Target, a siderophore-interacting protein from Asaia (possibly a single domain of it): MGGPKASNIPHERLTSHLLIADDTGLPAIARTLEELSPEHSAVVVLDTQESDKTYPLTSRAWVDLFRCDRAAGQSLADLLRLVVLPATETLNVWIAAEIDTVRALRDHLVNEEAIPRNRIRAAGYWRRNTEAAGARVDD

Starting design, a 77-residue minibinder: DKEDFLEYFYVIAEINNIEITEELEKVAVEFYDFLESYGLSEKQQFKYISGFFREIKAKGGDPKDILNAVKKVIEEQ

Co-folded model of the target and the binder:
């Protein structure tokens, strides 16, 4: 089968990006940020360890960056409720995280934020005890 | 709190390649005081901070003038 459903949407219309990652997905999200067009904007939401504050994040696009407060027990879902999300009409969502986290976040975004499933692209990884695989998590 | 606000403020400036000048530092403190006095939710504060920096990046200009425009928008709600 061809690519994800989001590939059928005219690329020039999808100018706003929501990029969500934990420790396992941070490099993938960083790579995505580097590829964005300067006319685009990104909201980046991270649940990563303190030492990852120095992980390089660069983009030609506008970037709003949010990090979970792990000391306060703030989850990615908690943080997403504090963020003004881009209008759905131009929105792509990219999730790169541990696979169980990806599944929970997709359900959250669809059910609580009413984001169409076809706007969500996801890559799931396993933690150190299982080799990271970069699996796609659609549906 | 003010330290968390300033840390966030400067992170957004740095990631978007906006120079942190002495004038921007003064504006950051004024911005914090204003937002706190209006009792805005965290979500609203993040929105206005983002809008402030987007305007600086897009048009340049004096950060104080841009802050005054943001204040006017907030006051007129």
């Amino acid at each position: 089968m061809g690519g994800p459903k989001a590939s059928n949407i005219p690329h020039e219309r999808l100018t706003s990006h929501l990029l969500i990652a934990d420790d396992t997905g941070l490099p993938a999200i960083a790579r995505t940020l580097e590829e964005l067009s300067p006319e685009h904007s990104a909201v980046v939401v991270l649940d990563t360890q303190e030492s990852d504050k120095t992980y390089p994040l660069t983009s030609r696009a506008w970037v709003d960056l949010f990090r979970c407060d792990r000391a306060a027990g703030q989850s990615l879902a908690d943080l997403l409720r504090l963020v003004v999300l881009p209008a759905t009409e131009t929105l792509n969502v990219w999730i790169a995280a541990e696979i169980d986290t990806v599944r929970a976040l997709r359900d959250h975004l669809v059910n609580e934020e009413a984001i169409p499933r076809n706007r969500i692209r996801a890559a799931g990884y396993w933690r150190r005890n299982t080799e990271a695989a970069g699996a796609r998590v659609d549906d | 709190d003010k330290e968390d606000f300033l840390e966030y403020f400067y992170v957004i400036a740095e990631i978007n390649n906006i120079e942190i000048t002495e004038e921007l530092e003064k504006v950051a403190v004024e911005f914090y005081d204003f937002l706190e006095s209006y009792g805005l939710s965290e979500k609203q504060q993040f929105k206005y901070i983002s809008g402030f920096f987007r305007e600086i990046k897009a048009k340049g200009g004096d950060p104080k003038d841009i802050l005054n425009a943001v204040k006017k928008v907030i006051e007129e709600q």

The site centers on a target strand running from W62 to R67, where the aromatic W62 and F66 flank the acidic D64. Nearby lie the target's K53 and L57 and a hydrophobic patch of L82, V83 and V84. The binder meets this surface with its first and third helices. All structures and binding outcomes here are computational predictions, and none has been measured.

## Positions 8, 12 and 57

What happens when the binder takes Y8->E, I12->N and K57->D together? The variant ranks far lower than the starting design, and no reliable pose emerges. Originally, Y8 in helix 1 rests on the target's F66, I12 covers W62, D64 and L65, and K57 in helix 3 lies against W62. Shorter, polar side chains probably cover these surfaces poorly, and the new acids may repel D64, but no single mutation can be blamed.

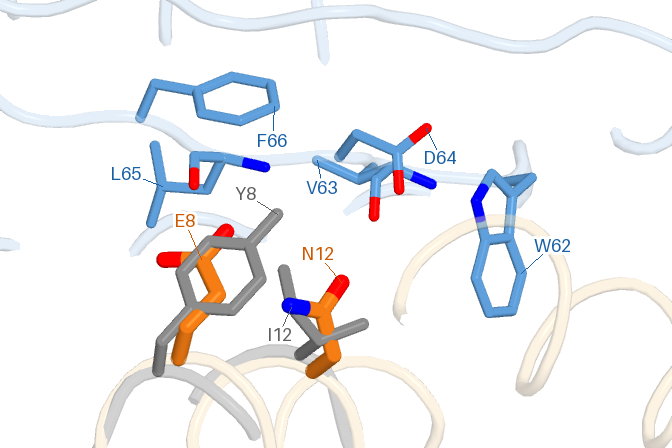
I12->N and Y8->E laid onto the earlier pose near target W62, D64 and F66, with old side chains gray, new ones orange and target residues blue. In every panel, a dashed line is a polar contact in that particular model; the discussion ignores those that don't recur across predictions.

## Position 43

How does K43->R, in helix 3, fare? It is predicted to weaken binding. Lysine lies across the target's L82, V83 and V84. Arginine keeps L82 and V84 and hydrogen bonds to the backbone of R81 and V83, but it stops packing against V83, and the binder's I12 leaves W62. The new bonds apparently do not repay the lost packing.

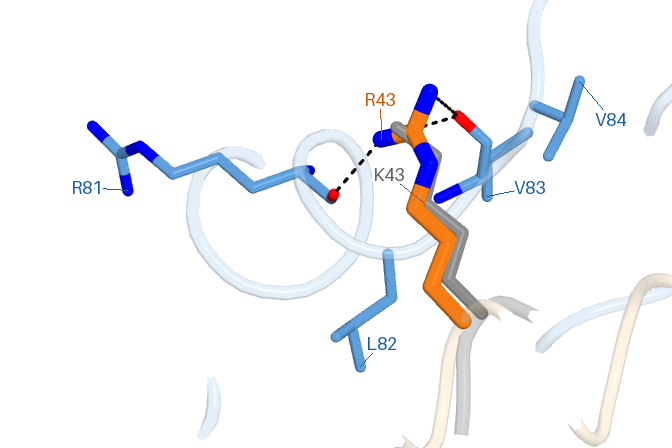
K43->R beside target R81, L82, V83 and V84.

## Position 54

What does R54->I do in helix 3? It gives a much poorer predicted binder, with no dependable pose. Arginine does two jobs here, lying against the target's W62 and forming a salt bridge with D64. Isoleucine is shorter and uncharged, so it cannot pair with the acid, which may explain the result.

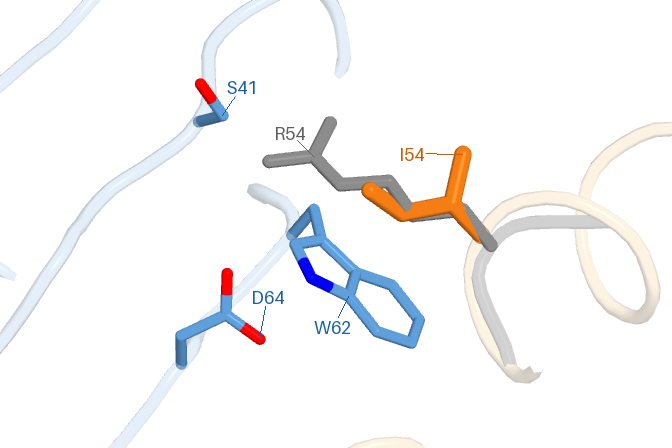
R54->I laid onto the earlier pose near target S41, W62 and D64.

## Position 12

Does the calculation favor I12->L in helix 1? No, the variant ranks lower. Isoleucine reaches the target's W62, D64 and L65, whereas leucine touches only D64, and the binder's I18 also loses W62. The two side chains are the same size, so shape is the likely cause: leucine branches one carbon farther from the backbone.

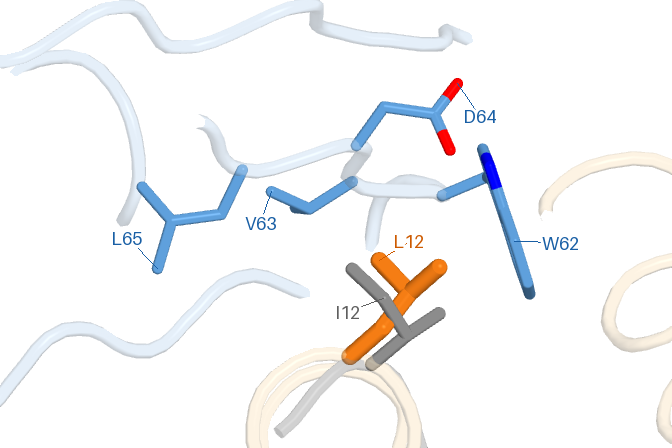
I12->L against target W62, V63, D64 and L65.

## An aromatic at 54

What about R54->F? The calculation strongly disfavors it and cannot place the binder with confidence. A phenyl ring could in principle take over arginine's packing on the target's W62, but not its salt bridge to D64. Together with the isoleucine result, this suggests that the starting design depends on that polar link.

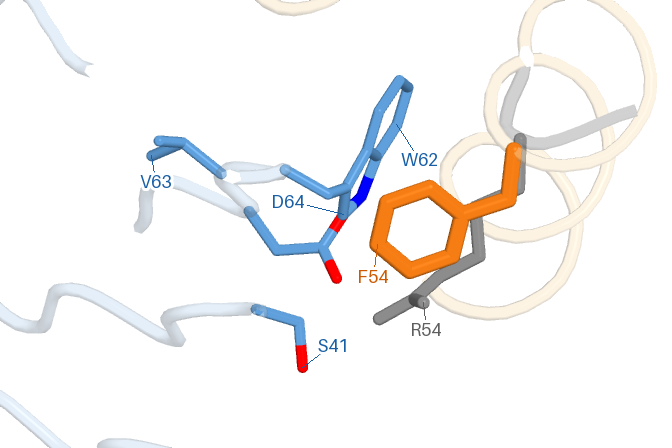
R54->F laid onto the earlier pose near target S41, W62, V63 and D64.

## Position 7

How does the binder respond to E7->F in helix 1? The mutation is predicted to be very harmful. Glutamate forms a salt bridge with the target's K53, while phenylalanine merely leans on that lysine, and the binder's I12 slips off W62. Nonpolar contact seems a poor substitute for a complementary charge here.

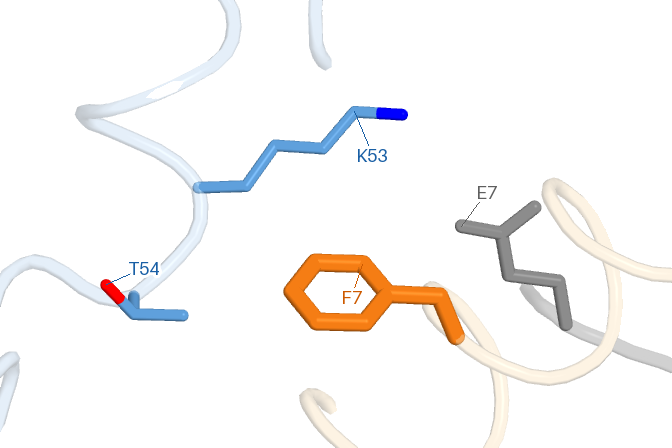
E7->F next to target K53 and T54.

## Position 42

Does E42->V, in helix 3, make a difference? It ranks about level with the starting design, which remains the working design. Glutamate only grazes the target's L82, and valine packs against it, as suits two hydrophobic side chains. However, the binder's I12 loses W62, so gain and loss may cancel.

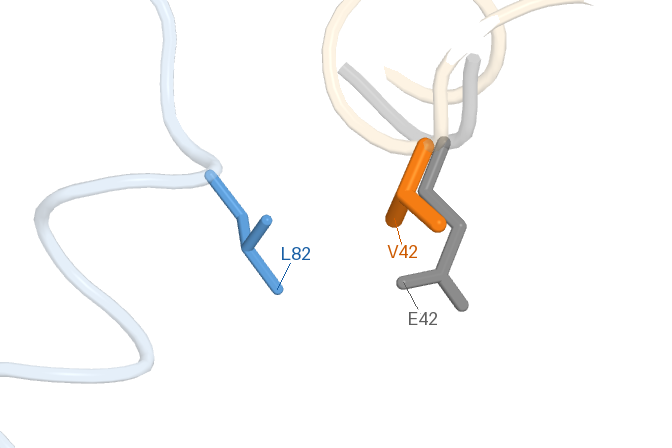
E42->V beside target L82.

## Threonine at 12

What comes of I12->T? The variant is a better predicted binder and becomes the working design. Threonine keeps the contact with the target's W62 and gives up D64 and L65, while the binder's Y8 gains a hydrogen bond to D64. Unlike leucine, threonine shares isoleucine's branching near the backbone. It may preserve that fit while leaving the acid more room for a polar partner.

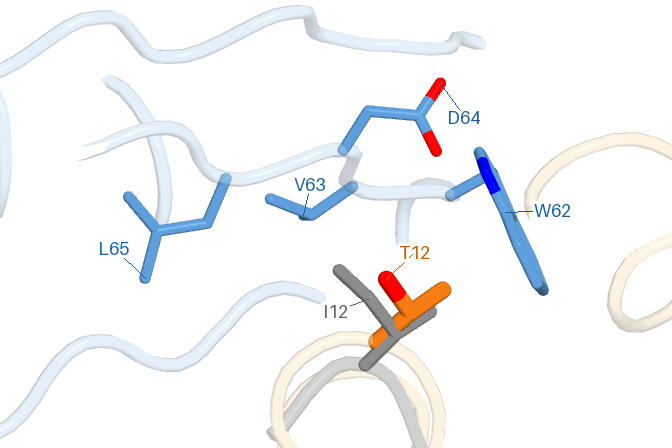
I12->T against target W62, V63, D64 and L65.

## Position 46

What is the effect of F46->L in helix 3? Predicted binding weakens sharply. Phenylalanine spans the target's F66 and L82, but leucine reaches only F66. The binder's helix 1 suffers too: Y8 loses its bond to D64, V11 leaves L65 and T12 leaves W62. The ring's reach probably helps seat the whole binder.

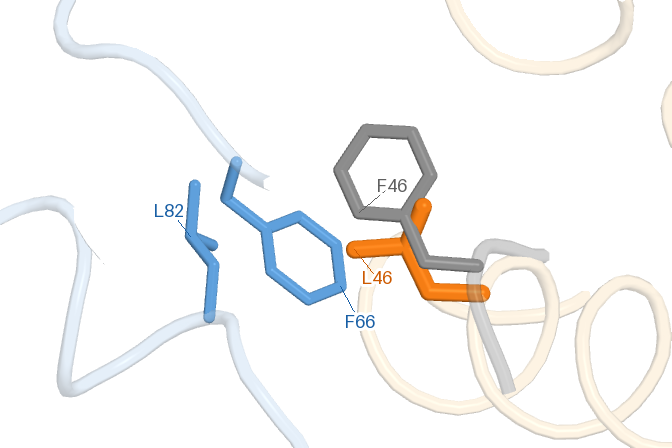
F46->L near target F66 and L82.

## Position 8

Where does Y8->F, in helix 1, rank? It comes out about even with the working design and is not kept. The ring still rests on the target's F66, although the hydrogen bond to D64 goes with the hydroxyl and the binder's T12 loses W62. The ring appears to be the part that matters.

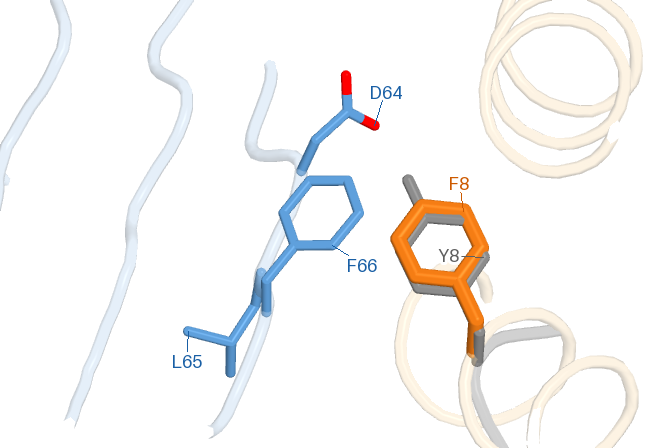
Y8->F near target D64, L65 and F66.

## Positions 18, 42 and 46

How do I18->P, E42->Q and F46->Y fare as a set? The calculation disfavors them. In the loop after helix 1, proline drops isoleucine's contact with the target's W62, and the binder's T12 loses it too. Q42 now packs against L82, and Y46 keeps both F66 and L82. Elsewhere, the binder's Y8 gains L65, and its D4 approaches the like-charged D69 of the target. Uncovering W62 is a plausible cause, though the mutations cannot be separated.

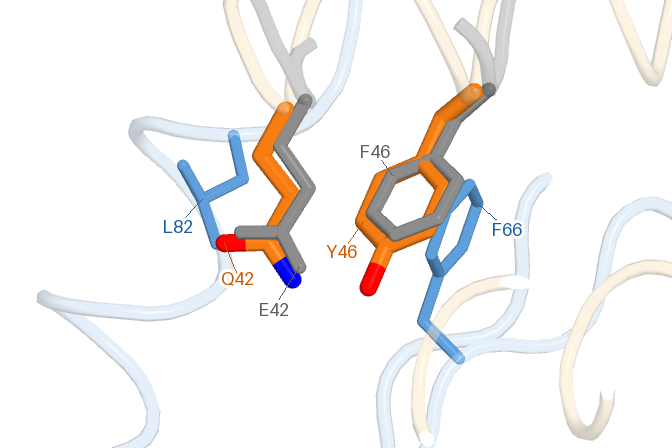
F46->Y and E42->Q near target F66 and L82.

## Positions 1, 8 and 53

What follows from combining D1->S, Y8->F and F53->L? The variant ranks higher, and all three mutations enter the working design. Position 1, at the binder's tip, has no lasting target contact either way. F8 trades the hydrogen bond to the target's D64 for packing across D64, L65 and F66, and L53 in helix 3 stays on W62 as phenylalanine did.

Other contacts shift too. The binder's T12 leaves W62 and hydrogen bonds to the L65 backbone, and E42 settles against L82. Meanwhile I15 loses L65, R54 loses its salt bridge, and D4 nears the target's acidic D69. Since Y8->F alone made little difference, the gain presumably involves the other mutations or the combination.

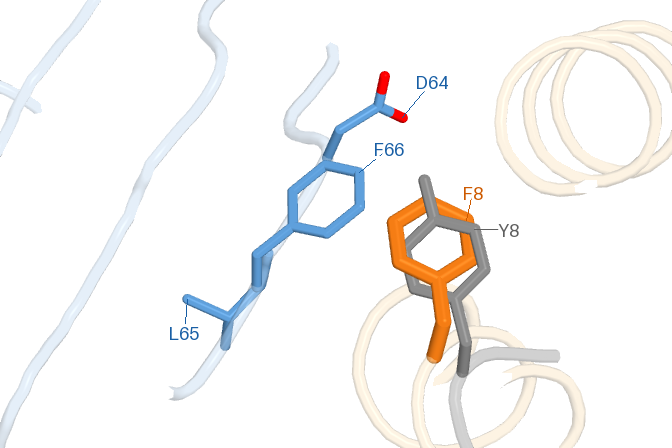
Y8->F against target D64, L65 and F66.

## Position 4

Does D4->F, early in helix 1, change the prediction? Hardly: it is predicted to be harmless, and is not adopted. Aspartate sits near the like charge of the target's D69, while phenylalanine removes that pairing and touches Q74, L79 and L82. These changes look attractive, and the contacts do not explain why they bring no gain.

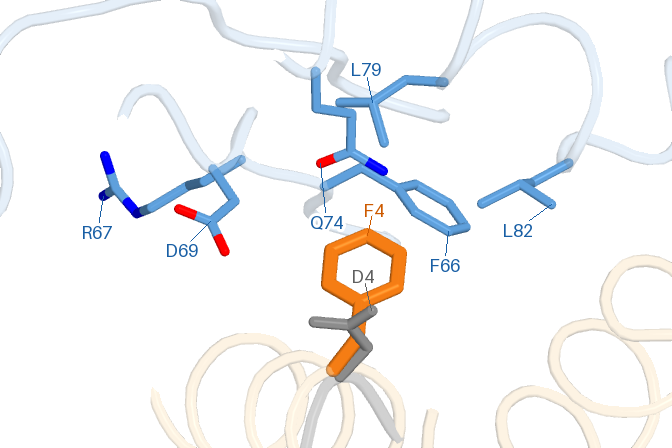
D4->F among target F66, R67, D69, Q74, L79 and L82.

## Position 11

What does V11->S do in helix 1? It is predicted to strengthen binding and is carried into the working design. Serine touches the target's L65 just as valine did, while the binder's T12 regains W62 and I15 regains L65. The smaller side chain may let the helix settle more snugly against the strand.

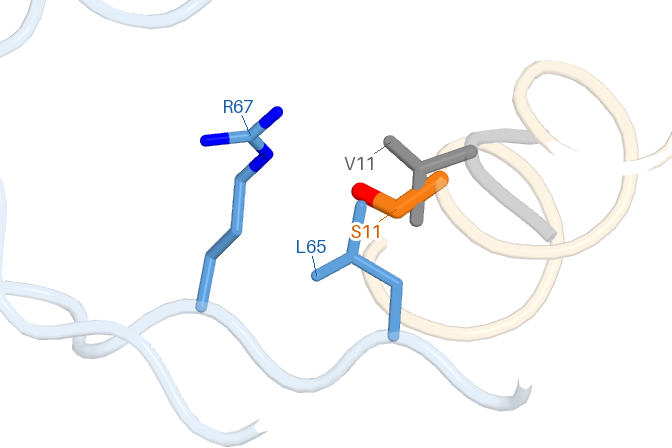
V11->S beside target L65 and R67.

## Position 50

How is S50->G, in helix 3, ranked? It is roughly tied with the working design, so serine stays. Serine hydrogen bonds to the target's D64, whereas glycine only brushes D64 and W62, and the binder's N16 gains packing against V63. That hydrogen bond seems dispensable when the replacement is small.

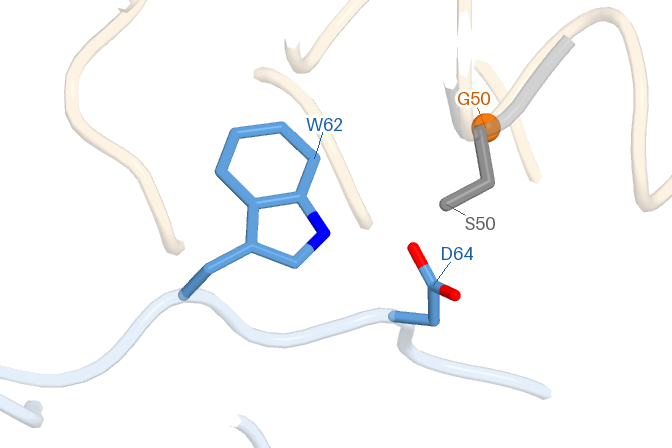
S50->G near target W62 and D64.

## Tyrosine at 54

And R54->Y? The calculation neither favors nor disfavors it, and arginine is retained. Both side chains lie against the target's W62. In this working design arginine no longer bridges to D64, so there is probably less to lose than when isoleucine and phenylalanine were tried. Tyrosine's hydroxyl could also matter, since both the residue and the background differ.

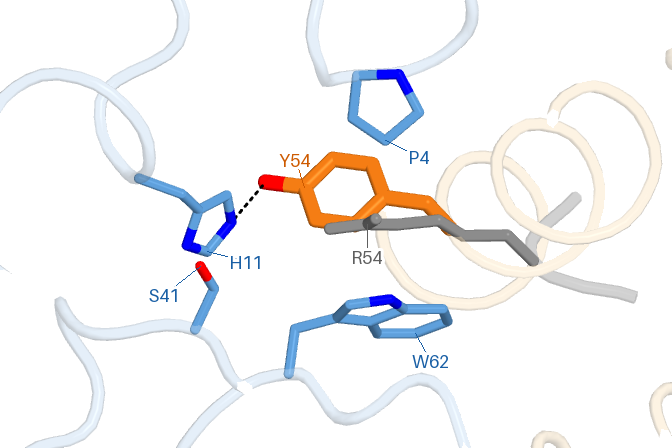
R54->Y with target P4, H11, S41 and W62.

## Glutamate at 4

What happens with D4->E? The ranking is essentially unchanged, and the mutation is left out. Aspartate by now hydrogen bonds to the target's Q74, and glutamate does the same with a slightly longer side chain. As with phenylalanine, this outlying position appears tolerant.

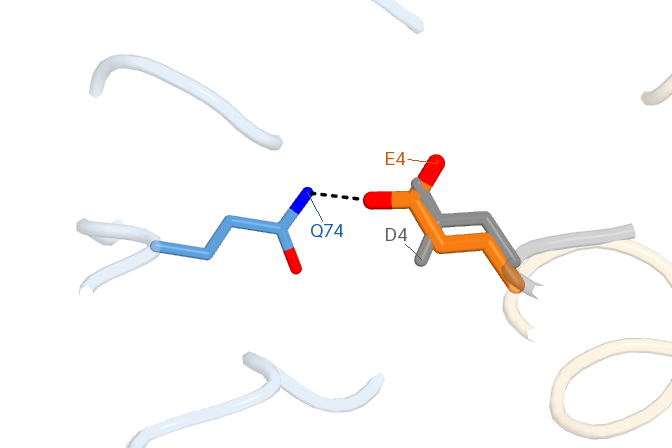
D4->E beside target Q74.

## Tyrosine at 50

How does S50->Y turn out? It makes a far poorer predicted binder and is dropped. Tyrosine replaces serine's bond to the target's D64 with packing on D64 and F66 and a hydrogen bond to the L65 backbone, and the binder's N16 gains V63. But its F8 loses D64 and L65, and S11 loses L65. Given that glycine is tolerated, the bulky ring probably crowds helix 1 away from the strand.

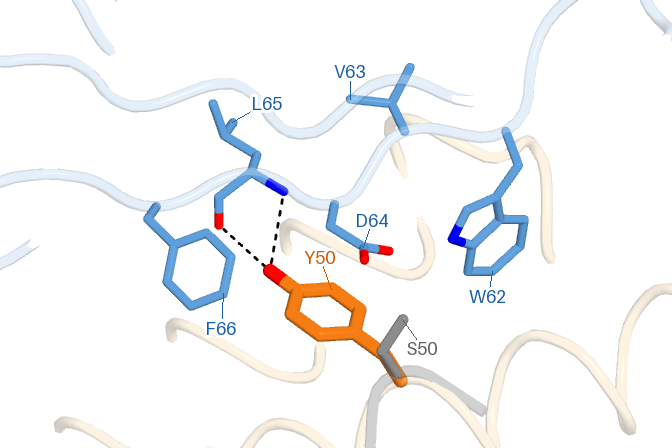
S50->Y against target W62, V63, D64, L65 and F66.

## What does this target want from a binder?

The best design carries D1->S, Y8->F, V11->S, I12->T and F53->L. It ranks far higher than the start, and its interface is predicted with confidence.

Its sequence: SKEDFLEFFYSTAEINNIEITEELEKVAVEFYDFLESYGLSEKQQFKYISGFLREIKAKGGDPKDILNAVKKVIEEQ

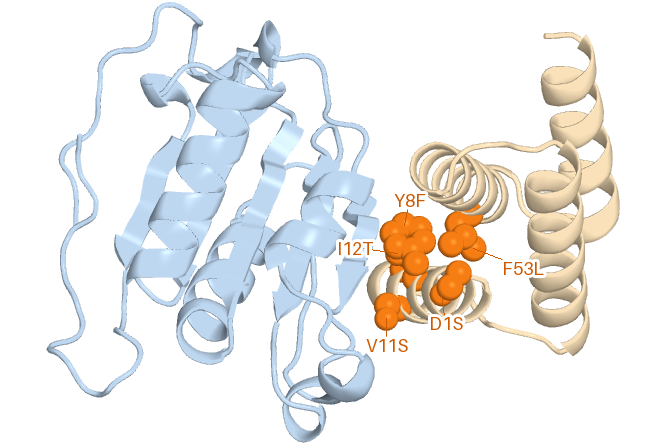
The whole final complex, with the target pale blue, the binder pale orange and side chains that differ from the start as orange spheres.

The predictions favor a binder that covers the target's W62 and F66 and sits close to the strand between them. W62 is surrounded by the binder's T12, N16, I18, L53, R54 and K57. F66 is met by aromatic rings at binder positions 8 and 46, with F46 also reaching L82. Along the strand, the calculation prefers small side chains: serine at 11, threonine at 12, and serine or glycine at 50. The binder's I15 supplies hydrophobic contact with L57, V63 and L65, while T12 and N16 hydrogen bond to the strand's backbone.

Toward the edges, the predictions favor an acid at binder position 7 to pair with the target's K53, and lysine over arginine at 43 against L82, V83 and V84. Positions 4 and 42 show little preference among the residues tried.

The changes to avoid, by these calculations, are bulk at 50, leucine at 12 or 46, loss of the charge at 7, and a nonpolar residue at 54 while arginine there bridges to D64. A new contact counts for little in the predictions when it displaces packing elsewhere.